# Shaping a nanobody against a bacterial VOC family protein

The target is a bacterial protein of the vicinal oxygen chelate (VOC) family, possibly a single domain of it. Its site consists mainly of strands and neighbouring loops.

Target sequence: MACDRIDHIAIPVSDVAQAVSWYRQQFRCAVTYEDATWAMLEFANLRLAFVLPEQHPPHIAFRHPQAATFGPLKTHRDGTRSCYTSDIAGNVIEMLQDEPVN

Starting nanobody: QVQLVESGGGLAQAGGSLRLSCAASGRTDSIDYMAWFRQPPGKEREFVAAGSVNMKNRYYADSVKGRFTISRDNAKNTVYLQMNSLKPEDTAVYYCAAIADDDDYSHGAEFYWGQGTQVTVSS

This is the structural model for those sequences.
């Protein structure tokens, strides 16, 4: 049975640069994006983001074959399509449409 | 850019009801998710209720479950919080929040916040 994929996890931090520095000291990972309010690290199996939670919602992003059932999808510059919703416990989640990139 | 304006706050007696409104304007087509938070006197802001833009997924903090209901009027881009069986501990400034994906990057959703509306519940 092939399991579905988690695309990325965004966790709350109080200082993005400090979090990036700390994680890069502990782990071998690449910084693929960073500004004052959020950053993205690439690990072998997952992407990990840090966010200032008052500006960007902490969330888990899943790839889903029918993401549009959760809401209207938005198309981003990289061709991905997604929407934000929440699970039964109120955690913010992002549903990415699981599709080939054209 | 999304702007949020709360209204409907005020004074209530314990056991009473209030209905809060949050009108959204600007790039409202970017909104995926709307929520209510509250900040009681001397405490940190806490989650109250949330719903996806189509309201198929709705969630409530345990302290308000069964008493508060979130709903939306799509025609007016307005979210409501119906507050029933009010208790003195519901006294707080209530904030409307929206999560909007108006960044072109797939990971860059933004929170937008209203100015807040005071709710005071007397015993």
């Amino acid at each position: 049975m092939a399991c579905d994929r988690i695309d990325h996890i965004a966790i709350p931090v109080s200082d993005v640069a400090q979090a990036v520095s700390w994680y890069r000291q502990q782990f071998r990972c690449a910084v693929t994006y960073e500004d004052a309010t959020w950053a993205m690290l690439e690990f072998a199996n997952l992407r990990l983001a840090f966010v200032l939670p008052e500006q960007h919602p902490p969330h888990i992003a899943f790839r889903h074959p029918q993401a549009a059932t959760f809401g209207p999808l938005k198309t981003h510059r990289d061709g991905t399509r997604s929407c934000y919703t929440s699970d039964i416990a109120g955690n913010v989640i992002e549903m990415l449409q699981d599709e080939p990139v054209n | 850019q999304v702007q949020l304006v709360e209204s409907g706050g005020g004074l209530a007696q314990a056991g009473g009801s209030l209905r809060l409104s949050c009108a959204a304007s600007g790039r409202t087509d970017s909104i995926d998710y709307m929520a209510w938070f509250r900040q009681p006197p001397g405490k940190e802001r806490e989650f109250v209720a949330a719903g996806s833009v189509n309201m198929k997924n709705r969630y409530y903090a345990d302290s308000v479950k069964g008493r508060f209901t979130i709903s939306r009027d799509n025609a007016k881009n307005t979210v409501y919080l119906q507050m029933n069986s009010l208790k003195p501990e519901d006294t707080a400034v209530y904030y409307c929040a929206a999560i909007a994906d108006d960044d072109d990057y797939s990971h860059g959703a933004e929170f937008y916040w209203g100015q807040g509306t005071q709710v005071t519940v007397s015993s």

Every structure and change in binding described here is computed, not measured. Residues are numbered sequentially along each chain, not by an antibody scheme. Each trial makes its swaps in the parent sequence, the best binder so far. The starting nanobody has no reliable placement on the target.

## 1. Asp101→Asn/Ala109→Leu

If you try these CDR3 swaps, what outcome for binding do you anticipate?

Result: A predicted decline. The pair removes a charge and enlarges a nonpolar side chain, but neither design docks convincingly, so contacts cannot say why.

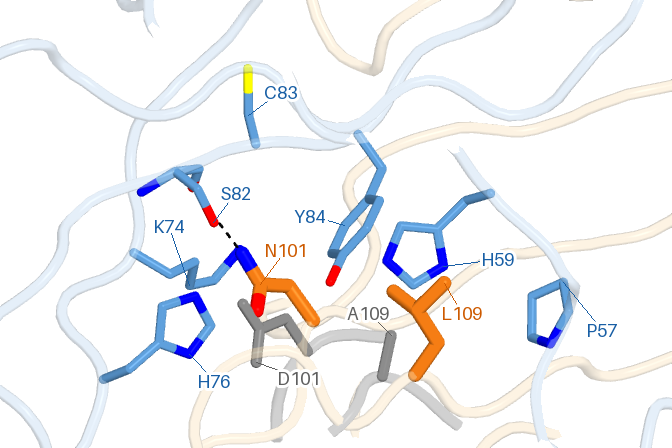
Asp101→Asn/Ala109→Leu near target His59, His76 and Tyr84, with old side chains gray, new ones orange and target residues blue. In every panel, a dashed line is a polar contact in that particular model; only those that persist from model to model count as bonds in the text.

## 2. Ile99→Phe

Does this CDR3 swap compromise binding relative to the parent sequence?

Result: Yes, predicted binding suffers. An aromatic ring replaces a branched side chain, and the binder's position remains too uncertain to suggest a cause.

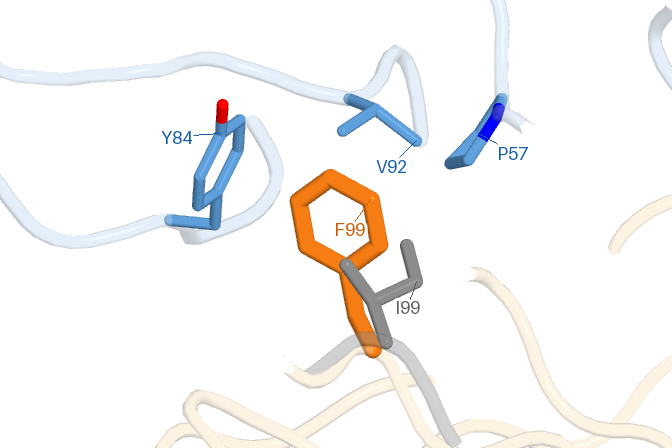
Ile99→Phe with target Pro57, Tyr84 and Val92.

## 3. Asp32→Phe/Tyr33→Ala

What do these CDR1 swaps do to affinity?

Result: They lower the computed affinity. One position gains a ring and its neighbour loses one, with no trustworthy interface to show which matters.

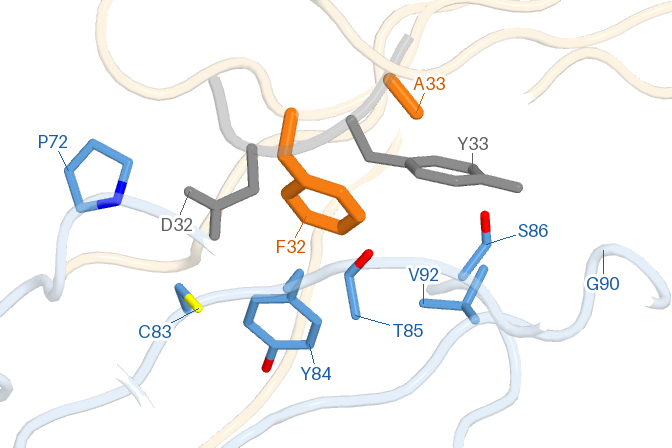
Asp32→Phe/Tyr33→Ala with target Pro72, Tyr84 and Val92.

## 4. Ser106→Gln

Would you expect this CDR3 swap to help the binder engage the target?

Result: No, modelled engagement seems unaffected. The longer glutamine rests against target Asp78 without evident benefit, and the parent sequence stands.

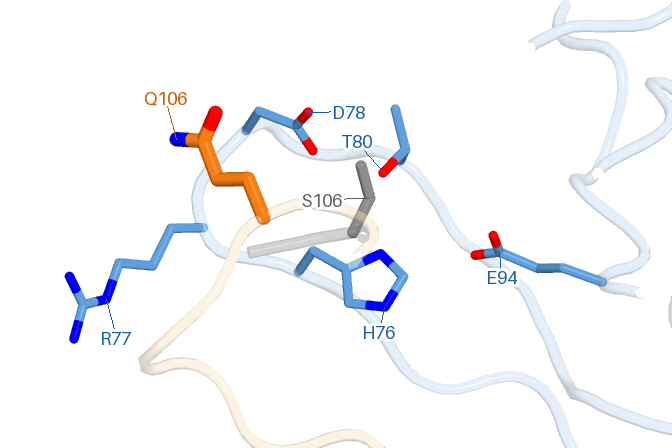
Ser106→Gln with target His76, Arg77 and Asp78.

## 5. Tyr33→Val/Ser52→Lys

Is this variant worse at binding than the parent sequence?

Result: Yes, it is predicted to be worse. CDR1 loses a ring and CDR2 gains a positive charge, but no dependable contacts emerge to explain the drop.

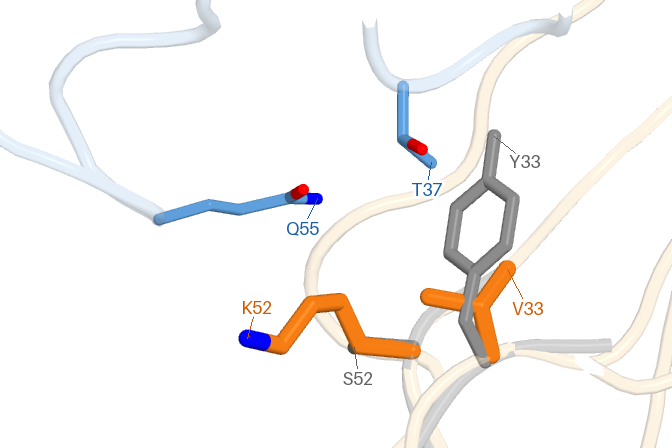
Tyr33→Val/Ser52→Lys with target Thr37 and Gln55, the old binder laid onto the new pose.

## 6. Tyr33→His/Asp103→Asn

What would you anticipate from these swaps in CDR1 and CDR3?

Result: A decline in computed binding. With a smaller ring and one less charge, the binder's placement is still unresolved, as is the cause.

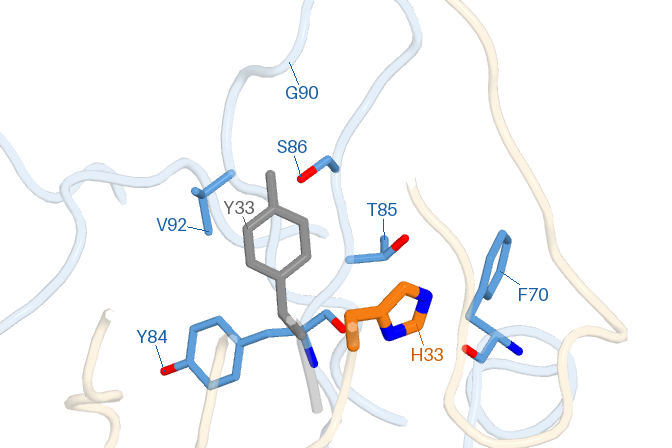
Tyr33→His with target Tyr84, Ser86 and Val92.

## 7. Asp29→Glu/Tyr59→Trp

Do a longer acid in CDR1 and a larger ring in CDR2 compromise binding?

Result: Yes, according to the prediction. Both swaps preserve chemical character, and without a credible docking the setback goes unexplained.

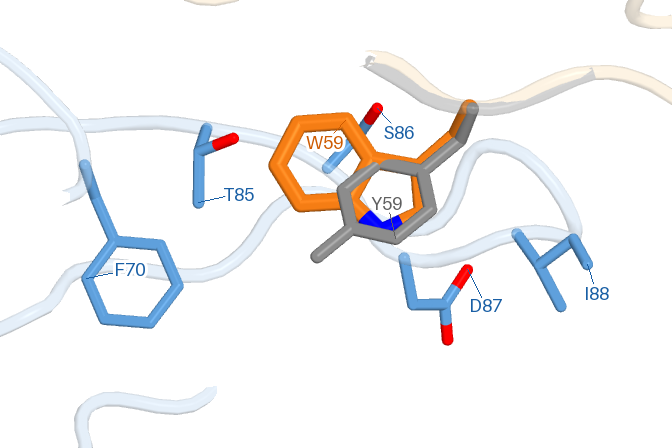
Tyr59→Trp with target Phe70, Thr85 and Ile88, the old binder laid onto the new pose.

## 8. Asp32→Gln/Glu110→Tyr

What does replacing these two acids do to affinity?

Result: It raises predicted affinity, and the variant becomes the parent sequence. The binder now takes a defined position. In CDR3, Tyr110 lies against target His56, while Gln32 in CDR1 only grazes the surface around target Lys74 and Tyr84. Ring packing or reduced negative charge may help, but neither swap is tested alone.

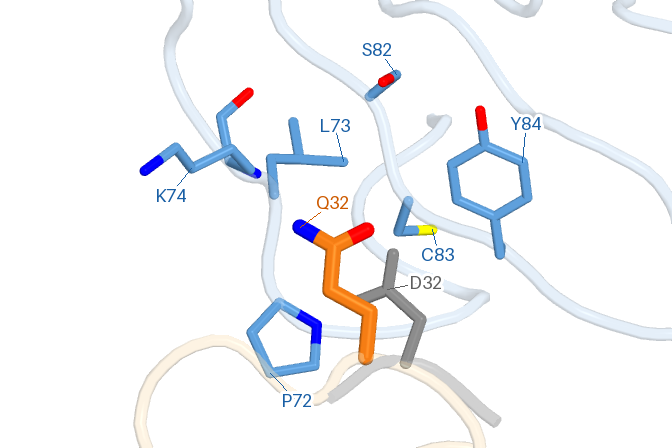
Asp32→Gln with target Pro72, Lys74 and Tyr84.

## 9. Asn54→Asp/Ala109→Pro

Would you expect these CDR2 and CDR3 swaps to help engagement?

Result: Yes, they are predicted to help, and both carry forward. Binder Asp54 settles against target Pro72, which asparagine only brushes. Like alanine, binder Pro109 makes a backbone hydrogen bond to target His56 and touches target Tyr84, but it also reaches target Pro57 and His59. Its ring plausibly fills this patch while stiffening the loop. Elsewhere, binder Gln32 now leans on target Lys74.

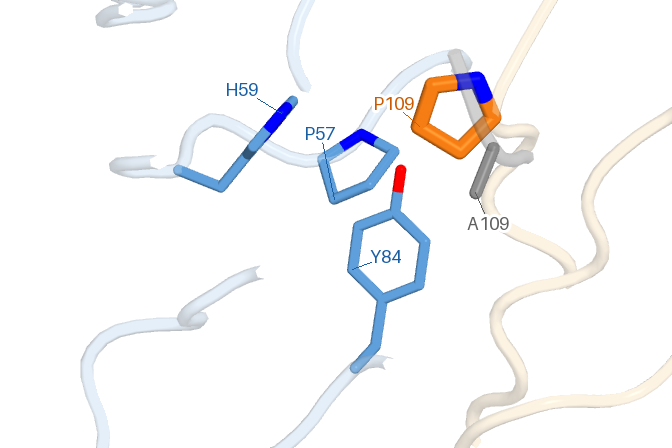
Ala109→Pro with target Pro57, His59 and Tyr84.

## 10. Val53→Ala/Gly108→Pro

Is this variant a poorer binder than the parent sequence?

Result: No, it is modelled as better, and both swaps stay. In CDR2, either residue at position 53 touches target Pro72. In CDR3, Gly108 has no lasting contact, whereas Pro108 sits against target Trp38 and His56. Binder Asp103 and Tyr105 also gain contact with target Arg77 and Thr80, respectively. Proline packs well against aromatic rings, a possible explanation, though the alanine may contribute.

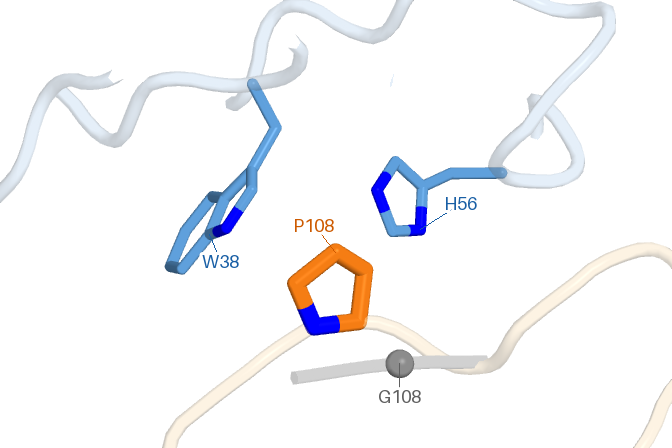
Gly108→Pro with target Trp38 and His56.

## 11. Asp54→Asn/Tyr105→Ser

If you try this pair, how should binding respond?

Result: With a predicted decline. Binder position 54 touches target Pro72 either way. In CDR3, Tyr105 spans target His76, Thr80, Glu94 and Leu96, hydrogen bonding to that glutamate. Serine keeps only the histidine contact, and its new hydrogen bond to target Asp78 apparently cannot compensate. Binder Asn57 also loses its bond to the backbone of target Phe70.

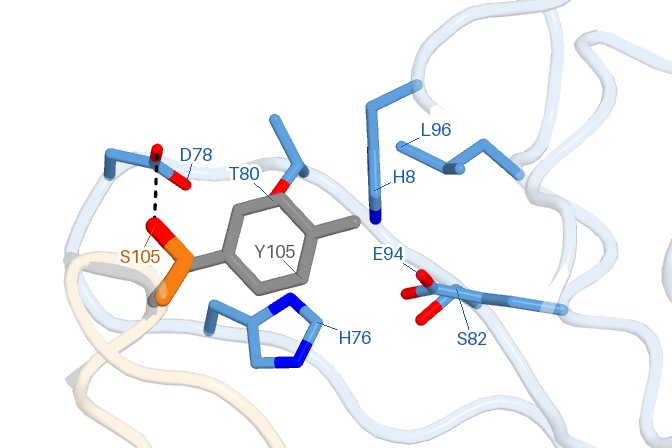
Tyr105→Ser with target His76, Asp78, Glu94 and Leu96.

## 12. Gln32→Asp/Pro108→Ser

Do these swaps compromise binding relative to the parent sequence?

Result: Yes, predicted binding falls sharply. Binder Asp32 turns packing against target Lys74 into a salt bridge, but binder Asp103 loses its own bridge to that lysine. Binder Ser108 still touches target Trp38 and trades packing on target His56 for hydrogen bonds. Perhaps the acids compete for one partner, or the loop misses proline's rigidity.

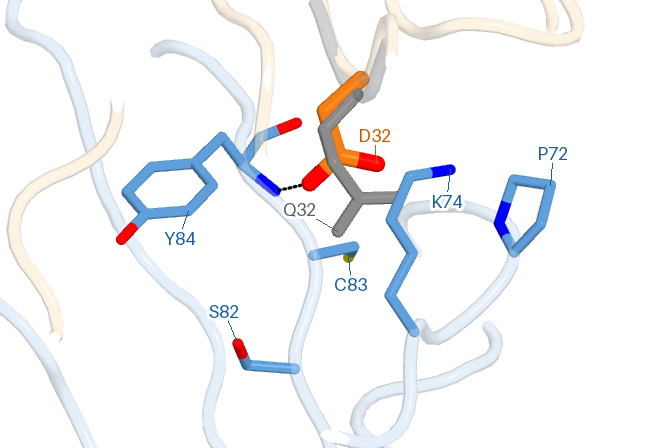
Gln32→Asp with target Lys74, Cys83 and Tyr84.

## 13. Tyr105→Lys/Pro109→Leu

What does this CDR3 pair do to affinity?

Result: It greatly lowers expected affinity. The binder no longer docks reliably. Lysine might seem a natural partner for target Glu94, but the pair removes both the tyrosine beside that acid and the proline against target Pro57, His59 and Tyr84, probably unseating the loop.

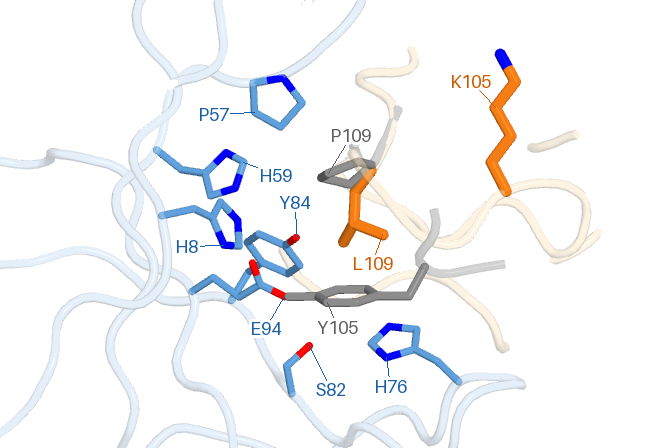
Tyr105→Lys/Pro109→Leu with target Pro57, Tyr84 and Glu94, the variant laid onto the earlier design's pose.

## 14. Ser52→Asn

Would you expect this CDR2 swap to help the binder engage?

Result: Yes, computed binding improves, and the swap is kept. Serine only skims target Phe70 and Tyr84. Asparagine hydrogen bonds to the backbone of target Phe70 and packs against target Thr85, so its longer reach seems to close a gap. Binder Tyr59 exchanges a hydrogen bond to target Thr85 for packing on target Ile88 and Ala89 and a bond to the latter's backbone, while binder Ile99 leaves target Tyr84. Here the gain traces to a single swap.

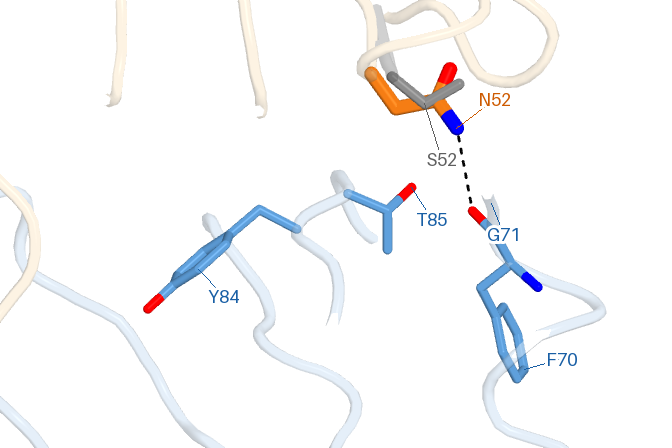
Ser52→Asn with target Phe70, Tyr84 and Thr85.

## 15. Asp102→Met/Pro108→Arg

Is this CDR3 variant worse at binding than the parent sequence?

Result: Yes, far worse in the prediction. Binder position 102 hardly meets the target in either form. Binder Arg108 retains packing on target Trp38 and His56, adding a salt bridge to target Asp35 and a hydrogen bond to the target's own Tyr33. However, binder Tyr33 loses target Val92, and binder Tyr59 loses target Ala89. The new contacts may come at the expense of loop shape and fit elsewhere.

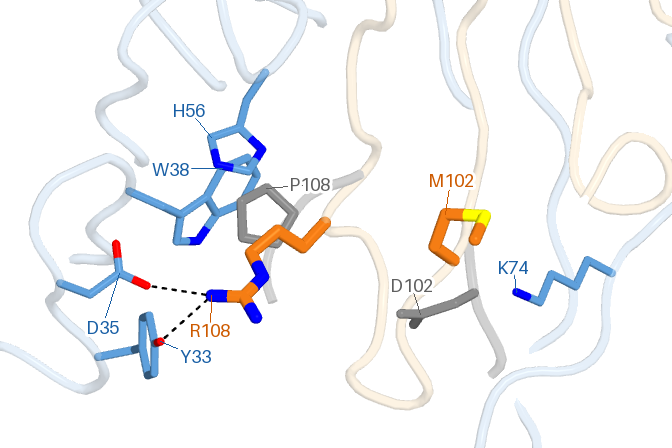
Asp102→Met/Pro108→Arg with target Tyr33, Asp35, Trp38, His56 and Lys74.

## 16. Tyr33→Ser/Pro109→Ala

What outcome would you anticipate from shrinking these side chains?

Result: A large predicted decline. Binder Tyr33 lies across target Tyr84, Thr85 and Val92 and hydrogen bonds to target Ser86, whereas serine holds no steady contact. Binder Ala109 makes backbone hydrogen bonds to target His56 and Tyr84 but gives up target Pro57 and His59. Lost packing at either position could be responsible.

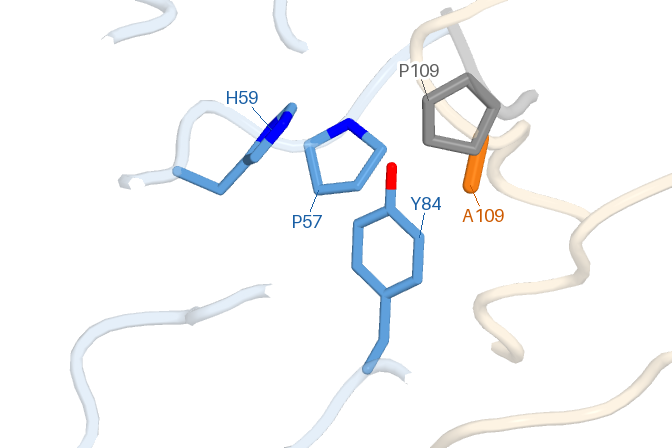
Pro109→Ala with target Pro57, His59 and Tyr84.

## 17. Tyr105→Pro/Pro109→Thr

Does this CDR3 pair compromise binding?

Result: Yes, modelled binding is much weaker. Binder Pro105 touches target His76 and Asp78 but lacks tyrosine's reach to target Thr80, Glu94 and Leu96. Binder Thr109 gains a hydrogen bond to target Tyr84 and loses target His59. Again, an added polar bond seems a poor exchange for packing.

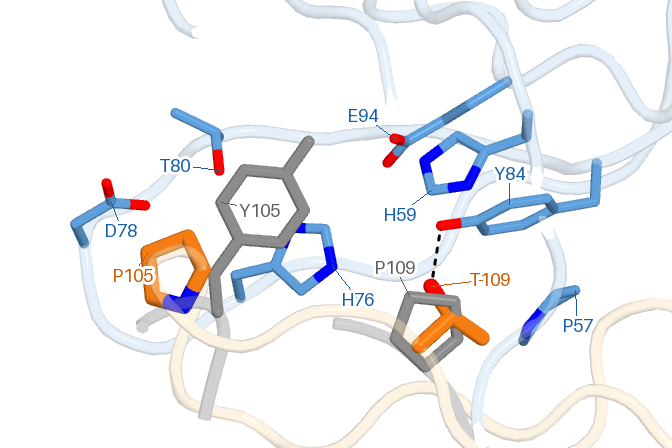
Tyr105→Pro/Pro109→Thr with target His59, His76, Tyr84 and Glu94.

## What this target wants from a binder

The best design comes from trial 14 and carries Asp32→Gln/Ser52→Asn/Val53→Ala/Asn54→Asp/Gly108→Pro/Ala109→Pro/Glu110→Tyr. Its interface is confidently modelled, and its predicted binding is far better than the starting nanobody's.

Final sequence: QVQLVESGGGLAQAGGSLRLSCAASGRTDSIQYMAWFRQPPGKEREFVAAGNADMKNRYYADSVKGRFTISRDNAKNTVYLQMNSLKPEDTAVYYCAAIADDDDYSHPPYFYWGQGTQVTVSS

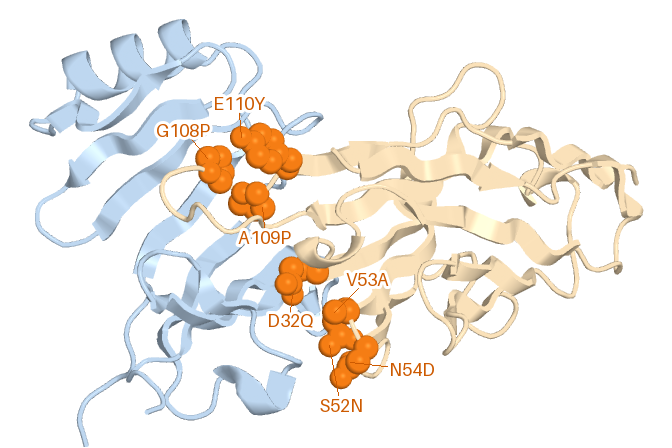
The whole final complex, target pale blue and binder pale orange, with side chains that differ from the start as orange spheres.

The predictions favor rings in CDR3: prolines at 108 and 109 and tyrosine at 110, together covering target Trp38, His56, Pro57, His59 and Tyr84. They also favor keeping binder Tyr105 beside target Glu94 and binder Tyr33 beside target Ser86, each combining packing with a hydrogen bond. These preferences are inferred from paired swaps. Only the benefit of binder Asn52, which reaches the backbone of target Phe70, is isolated.

Around this core, the favored design has neutral Gln32 against target Tyr84 and Tyr59 along the target's Ile88 loop. Binder Asp103, Asp104 and framework Arg45 form salt bridges with target Lys74, Arg77 and Glu54, respectively.

The predictions discourage replacing binder Tyr33, Tyr105, Pro108 or Pro109. Every variant that does so fares worse, even when it offers a new hydrogen bond or salt bridge.